Engineer: The binder covers a patch of strands and connecting loops on a YaeQ family protein from Rhodocyclales, where exposed hydrophobic side chains sit among polar and acidic ones.

The target sequence: MALKATIFKVNLTVSDLDRGHFADYALTVARHPSENDQRMMVRILAFALFAGPDLAFGKGLSSDDECALQAIDAGGVLRQWVEVGQPDLTRIRKGAQRADAAIVLAYGGRAVDVWWEQMAPEVARFDNLTVLRLGAAEGEALAALAARNMQLNCTIQEGTVWLACGENSVEITLETLLSPAE

The starting design, a helical minibinder of 70 residues: NKALRMGKMIVKLAVFQYLYNQGFPERVFQEVNKLIDAFFKELKRKGEPFTEEKYKELEKEVLKVIRENQ

Backbone model:
Amino acid sequence: MALKATIFKVNLTVSDLDRGHFADYALTVARHPSENDQRMMVRILAFALFAGPDLAFGKGLSSDDECALQAIDAGGVLRQWVEVGQPDLTRIRKGAQRADAAIVLAYGGRAVDVWWEQMAPEVARFDNLTVLRLGAAEGEALAALAARNMQLNCTIQEGTVWLACGENSVEITLETLLSPAE
Amino acid sequence: NKALRMGKMIVKLAVFQYLYNQGFPERVFQEVNKLIDAFFKELKRKGEPFTEEKYKELEKEVLKVIRENQ
Repeated sequence: MALKATIFKVNLTVSDLDRGHFADYALTVARHPSENDQRMMVRILAFALFAGPDLAFGKGLSSDDECALQAIDAGGVLRQWVEVGQPDLTRIRKGAQRADAAIVLAYGGRAVDVWWEQMAPEVARFDNLTVLRLGAAEGEALAALAARNMQLNCTIQEGTVWLACGENSVEITLETLLSPAE
Repeated sequence: NKALRMGKMIVKLAVFQYLYNQGFPERVFQEVNKLIDAFFKELKRKGEPFTEEKYKELEKEVLKVIRENQ
């Protein structure tokens, strides 16, 4: 039997007041068999944070598209490479070396502390890398929003993200662990 | 401070919804966003609150940009 993803339908409104981006997205998101709701919702959060016409979920068909998200412009230039969770050095290096900007949105509670302690000295040399941290309680609250059909409203201002689905909402303040040079 | 941050958020959400409903291109969102940011940055620098008078002042500037892009 072939492995089956679970299909989620998401209508996402992004009001990114920092970038001046306002758009509606009708997304079909596959939650992979080995993926839990938290990881899927973190991928959706990352989509909202970096939303634009070129941004797409990685398909996982080759080493070139195994990232969580990537943005490739009309000229074929890889502008962004986005990882979620606690990627190893090989994946971070690939993104940082291939894309104009590489981003890691780290989550997983205290395990992030151990991961970052090991990773920070290894990735400090990448001047195009951003590492952001989602807190454990915020990640759990985000996961609780998951439903097969979601109407999500995302507002972003000054590093704070408000994500609402019906009566439920999550306020997220991402911690910056690493910023790009200059 | 929280009051200016909330006021800026409320203004931006209202203006962006209007621009979206009217079909303005992203360039206009960017221009208006910069205008609103600059306005609130100046209020913060001067320690001034976002009063009704300031709202009317900002509205006038935003409407000017909108007219220039219609």

Analyst: Nothing here comes from an assay; the structures and all changes in binding are a model's predictions.

Engineer: What comes of mutating binder Arg5 to Tyr in helix 1 and Phe29 to Asp in helix 2?

Analyst: That variant ranks far worse than the start. Arg5 forms a salt bridge with target Glu158 and hydrogen bonds with Gln157 and Thr160, while Phe29 rests on target Phe22. The variant has no reliable pose, and either the lost positive charge or the acid replacing a ring could be responsible.

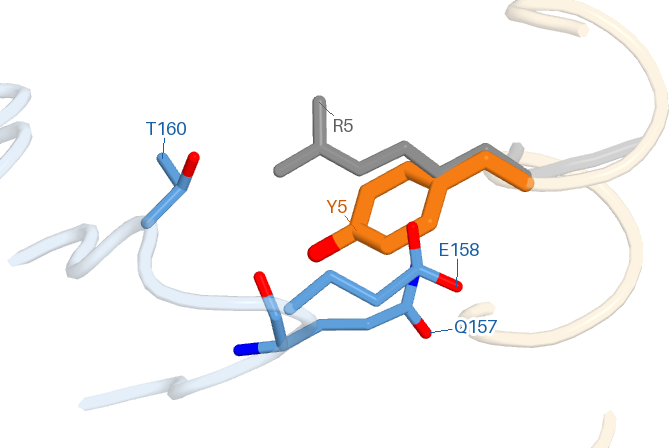
Arg5 to Tyr, overlaid on the earlier pose near target Gln157, Glu158 and Thr160, with the old side chain gray, the new one orange and the target blue. Each close-up shows one of several predicted models, with close polar atoms joined by dashes; a bond that most other predictions lack is treated as absent in the text.

Engineer: And Leu13 to Tyr, in helix 1?

Analyst: Computed binding goes down. Binder Leu13 packs against target Leu17, and a large polar ring may fit poorly there, though the variant's placement is uncertain.

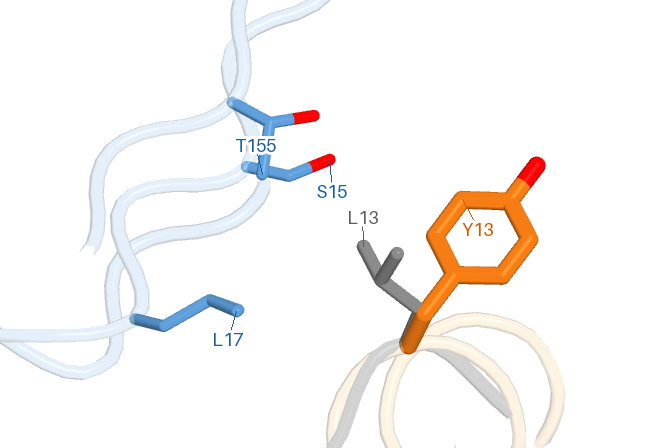
Leu13 to Tyr, overlaid on the earlier pose near target Ser15, Leu17 and Thr155.

Engineer: What about Arg5 to His with Phe29 to Trp?

Analyst: The pair is inferior by the score, and its pose is doubtful. Histidine is shorter and mostly neutral, a poor substitute opposite target Glu158, and tryptophan may crowd target Phe22. Their effects cannot be separated.

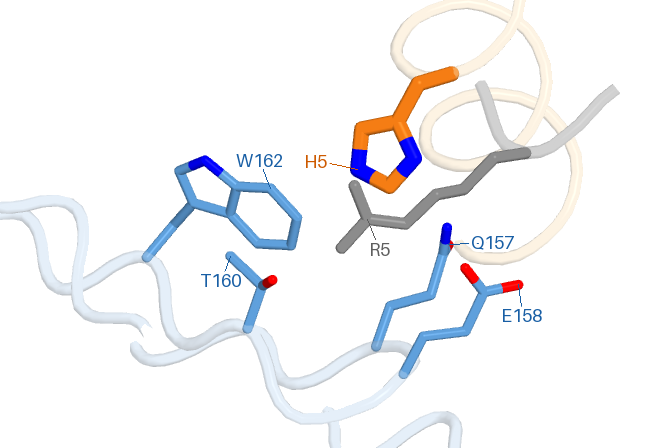
Arg5 to His, with target Gln157, Glu158, Thr160 and Trp162.

Engineer: Arg5 to Val, together with Phe16 to Val in helix 1?

Analyst: This ranks worse. Binder Phe16 spans target Leu17, Gly20 and Phe22. Valine can neither cover that much surface nor supply arginine's charge, though no dependable pose shows which matters more.

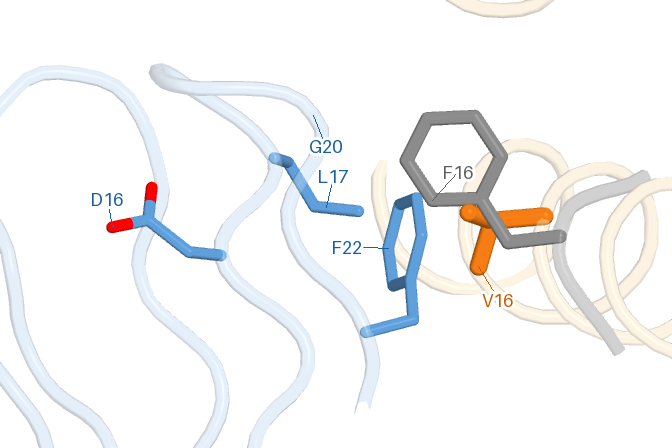
Phe16 to Val, with target Asp16, Leu17, Gly20 and Phe22.

Engineer: How does Leu13 to Ser fare?

Analyst: Predicted binding goes down. The pose is unclear, but serine probably leaves target Leu17 poorly covered. Together with the tyrosine result, this suggests a preference for a medium-sized nonpolar side chain.

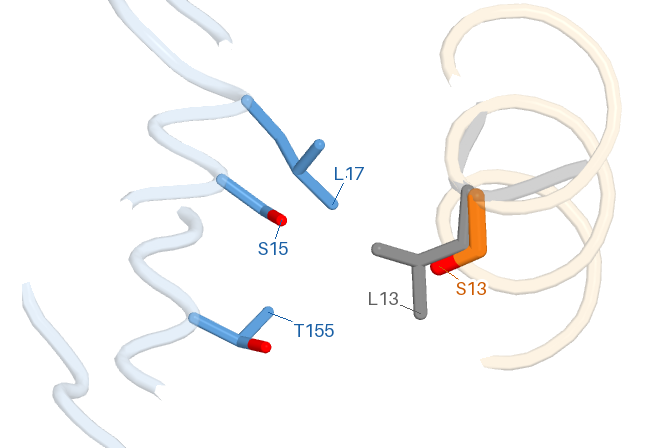
Leu13 to Ser, overlaid on the earlier pose near target Ser15, Leu17 and Thr155.

Engineer: And Phe29 to Ile?

Analyst: It ranks far better and becomes the incumbent. Where the ring met target Phe22, isoleucine packs against Gly20. Binder Tyr20, Glu26 and Gln30 gain packing on target Ala23, His21 and Gly20, respectively, while hydrogen bonds from binder Met9 to Gln157, Tyr20 to Asp24 and Gln30 to the Arg19 backbone disappear. Perhaps the smaller side chain lets helix 2 settle more snugly.

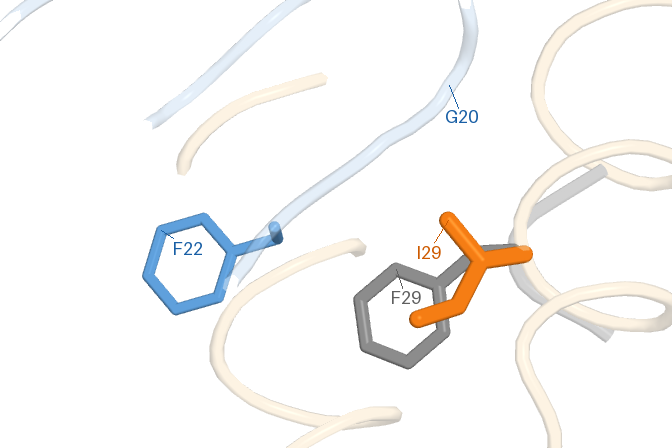
Phe29 to Ile, with target Gly20 and Phe22.

Engineer: With Ile29 in place, what does binder Gln17 to Arg do in helix 1?

Analyst: Computed binding goes up, so Arg17 joins the incumbent. Both side chains lie against target Phe22, so the contacts alone do not explain the gain. A positive charge may suit the aromatic ring and nearby target Asp24.

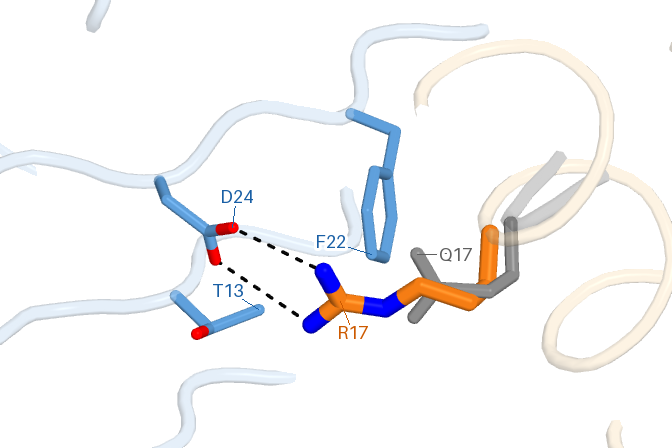
Gln17 to Arg, with target Thr13, Phe22 and Asp24.

Engineer: Next is Leu13 to Phe, with Glu26 to Asp in helix 2.

Analyst: The variant is far inferior by the score. Binder Glu26 packs against target His21 and hydrogen-bonds to it. Aspartate might fall short, or phenylalanine might crowd target Leu17; without a trustworthy pose, both remain possible.

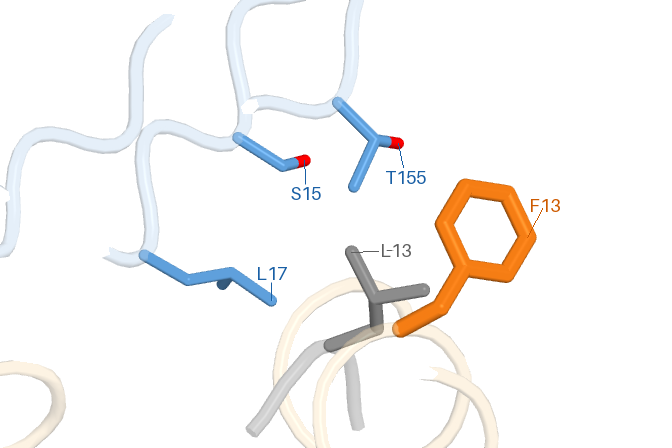
Leu13 to Phe, with target Ser15, Leu17 and Thr155.

Engineer: What about binder Leu19 to Val in helix 1 and Lys56 to Glu in helix 3?

Analyst: They rank far worse. Neither position touches the target consistently, before or after. Yet binder Met9 loses the incumbent's contact with target Trp162, Gln30 leaves Gly20, and Asn33 loses its hydrogen bond to the Leu17 backbone. I suspect an indirect shift in the helices.

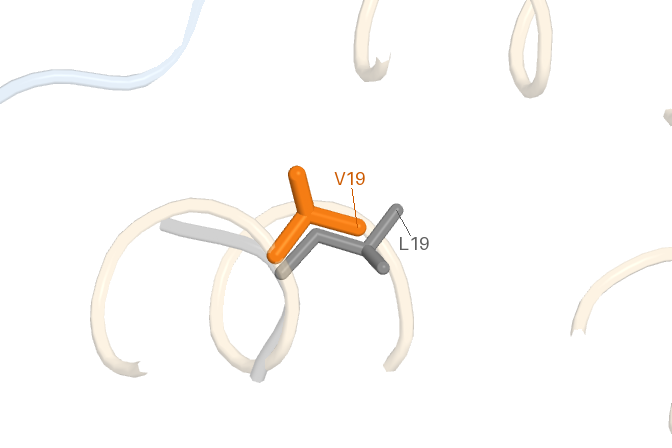
Leu19 to Val, with no target residue near enough to draw.

Engineer: Suppose binder Arg17 goes back to Gln, along with Leu19 to Ala?

Analyst: Predicted binding goes down. Gln17 still meets target Phe22, and Ala19 stays off the interface. The drop fits the earlier preference for arginine, but alanine could contribute.

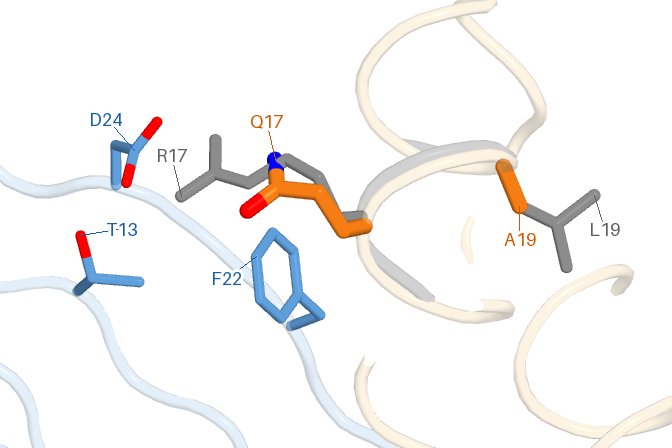
Arg17 to Gln and Leu19 to Ala, with target Thr13, Phe22 and Asp24.

Engineer: Arg17 to Trp with Glu26 to Leu?

Analyst: That ranks far worse and cannot be placed with confidence. It removes the charge beside target Phe22 and the hydrogen-bond partner of target His21, and either loss might matter.

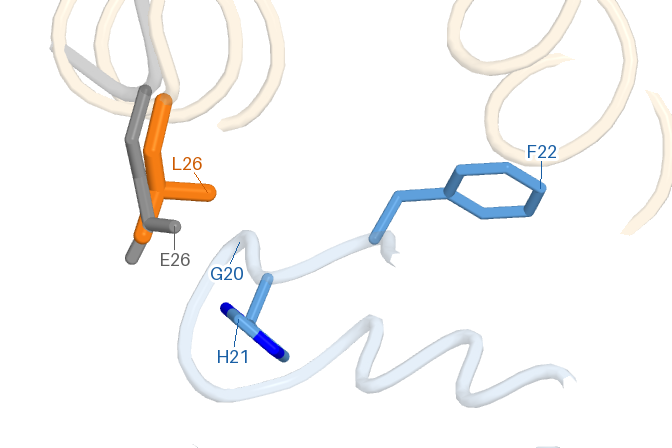
Glu26 to Leu, overlaid on the earlier pose near target Gly20, His21 and Phe22.

Engineer: What does Arg5 to Asn do alone?

Analyst: By the score, it is inferior. The salt bridge to target Glu158 is gone, asparagine only grazes Gln157 and Glu158, and binder Met9 loses Trp162. This isolates position 5 and suggests that length and positive charge help there.

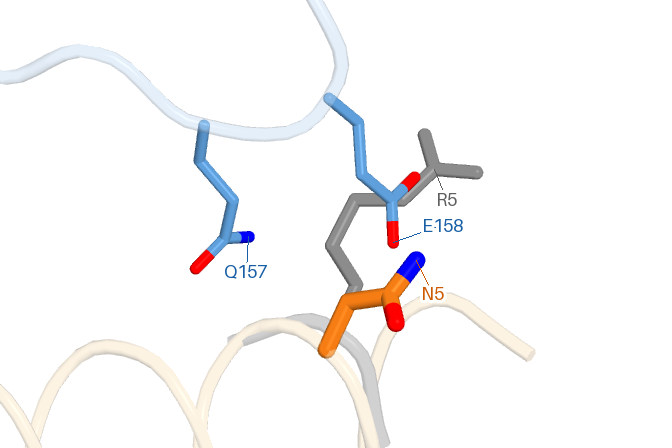
Arg5 to Asn, with target Gln157 and Glu158.

Engineer: And Glu26 to Met?

Analyst: Computed binding goes down sharply, and the pose becomes unreliable. Methionine offers similar reach without the carboxylate, so the polar contact with target His21 seems important.

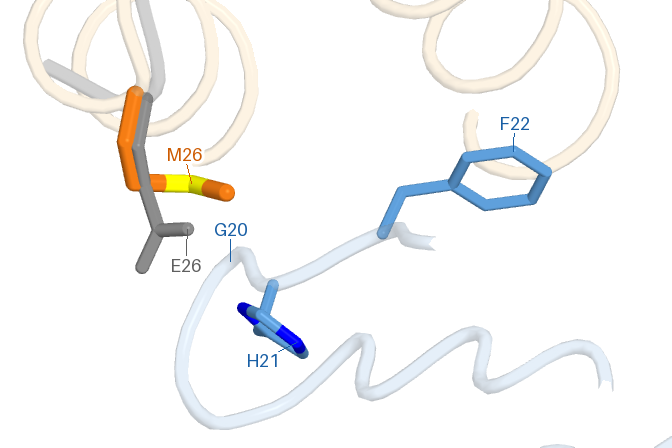
Glu26 to Met, overlaid on the earlier pose near target Gly20, His21 and Phe22.

Engineer: How about Asn33 to Phe, in helix 2?

Analyst: It ranks far worse. Binder Asn33 hydrogen-bonds to the backbone of target Leu17 and sits against Gly20. A phenyl ring cannot make that bond and may be too bulky, although its position is unresolved.

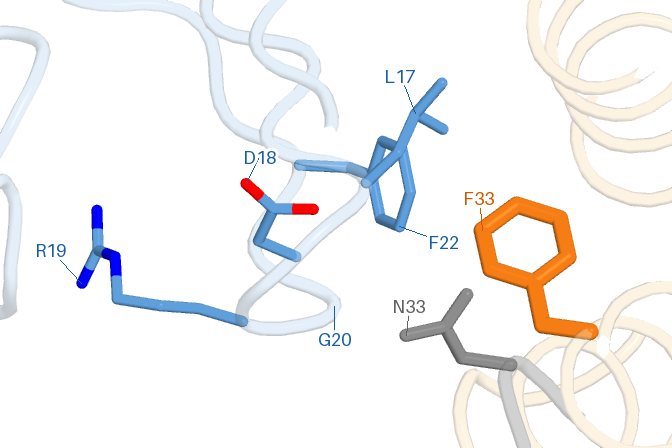
Asn33 to Phe, with target Leu17, Asp18, Arg19, Gly20 and Phe22.

Engineer: Arg17 to Gln with Glu26 to Tyr?

Analyst: This variant is far inferior by the score, with no convincing pose. Glutamine is already the less favored partner for target Phe22, and tyrosine removes the acid facing target His21, so both may contribute.

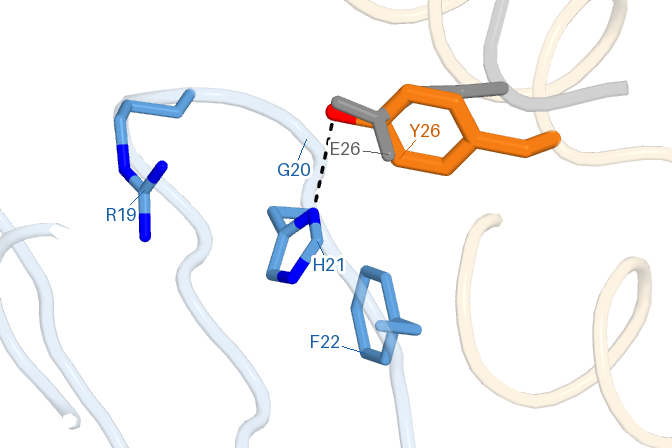
Glu26 to Tyr, with target Arg19, Gly20, His21 and Phe22.

Engineer: What of Phe16 to Tyr, with Gln30 to Met in helix 2?

Analyst: Predicted binding goes down steeply. Tyrosine adds a hydroxyl where binder Phe16 covers target Leu17, Gly20 and Phe22, and methionine replaces an amide lying against Gly20. The pose is too uncertain to blame either.

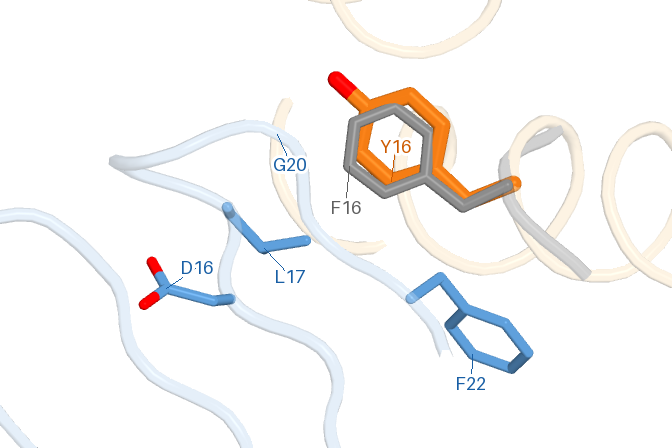
Phe16 to Tyr, overlaid on the earlier pose near target Asp16, Leu17, Gly20 and Phe22.

Engineer: And binder Asn21 to Asp in helix 1, with Val32 to Leu in helix 2?

Analyst: The pair ranks better, and both mutations are kept. Neither original residue has a lasting target contact, nor does Leu32. Asp21 comes near the like charge of target Asp24, while binder Met9 loses Trp162 and Phe16 loses Gly20. These contacts do not explain the gain, and neither mutation can take the credit alone.

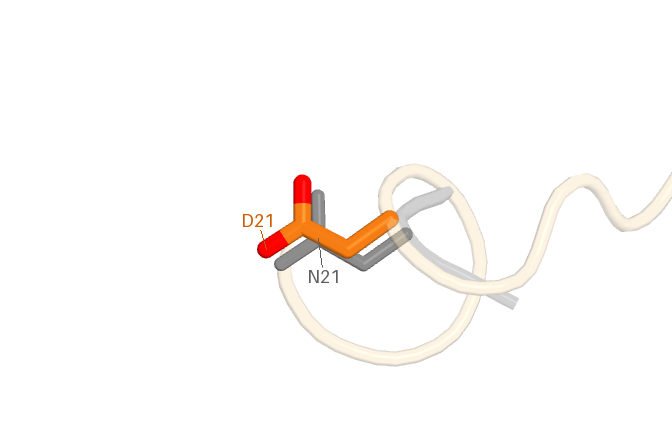
Asn21 to Asp, with no target residue near enough to draw.

Engineer: Which design is best overall?

Analyst: That last variant, carrying Gln17 to Arg, Asn21 to Asp, Phe29 to Ile and Val32 to Leu. It ranks far better than the start, with a confidently predicted interface.

Its sequence: NKALRMGKMIVKLAVFRYLYDQGFPERVIQELNKLIDAFFKELKRKGEPFTEEKYKELEKEVLKVIRENQ

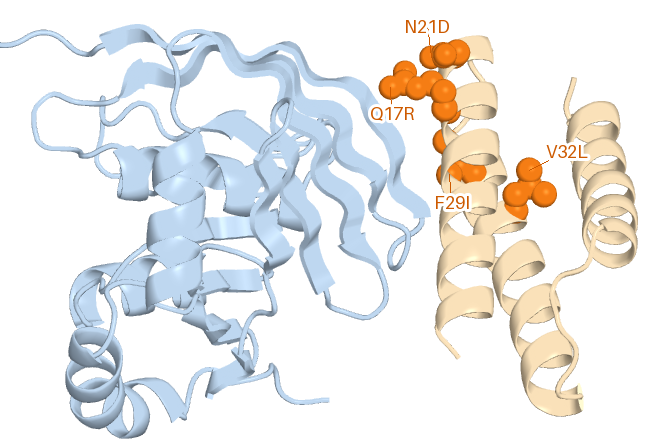
The final complex, with the target pale blue, the binder pale orange and the side chains changed from the start as orange spheres.

Engineer: So what does this target want from a binder?

Analyst: The predictions favor nonpolar cover for target Leu17 and Phe22, supplied by binder Met9, Leu13, Phe16 and Tyr20. Around it, they favor long positive side chains facing the target's acids: Arg5 and Lys8 pair with Glu158, and in the final model Arg17 lies on Phe22 and forms a salt bridge with Asp24. Binder Glu26 suits target His21, Lys12 and Asn33 hydrogen-bond to the target's Leu17 backbone, and Gln30 rests on Gly20. Position 29 does better with isoleucine than phenylalanine.

They disfavor a short neutral residue at binder position 5, tyrosine or serine at 13, loss of the glutamate at 26, and a bulky ring at 33. Mutations away from the interface also need care, since they can change predicted binding without touching the target.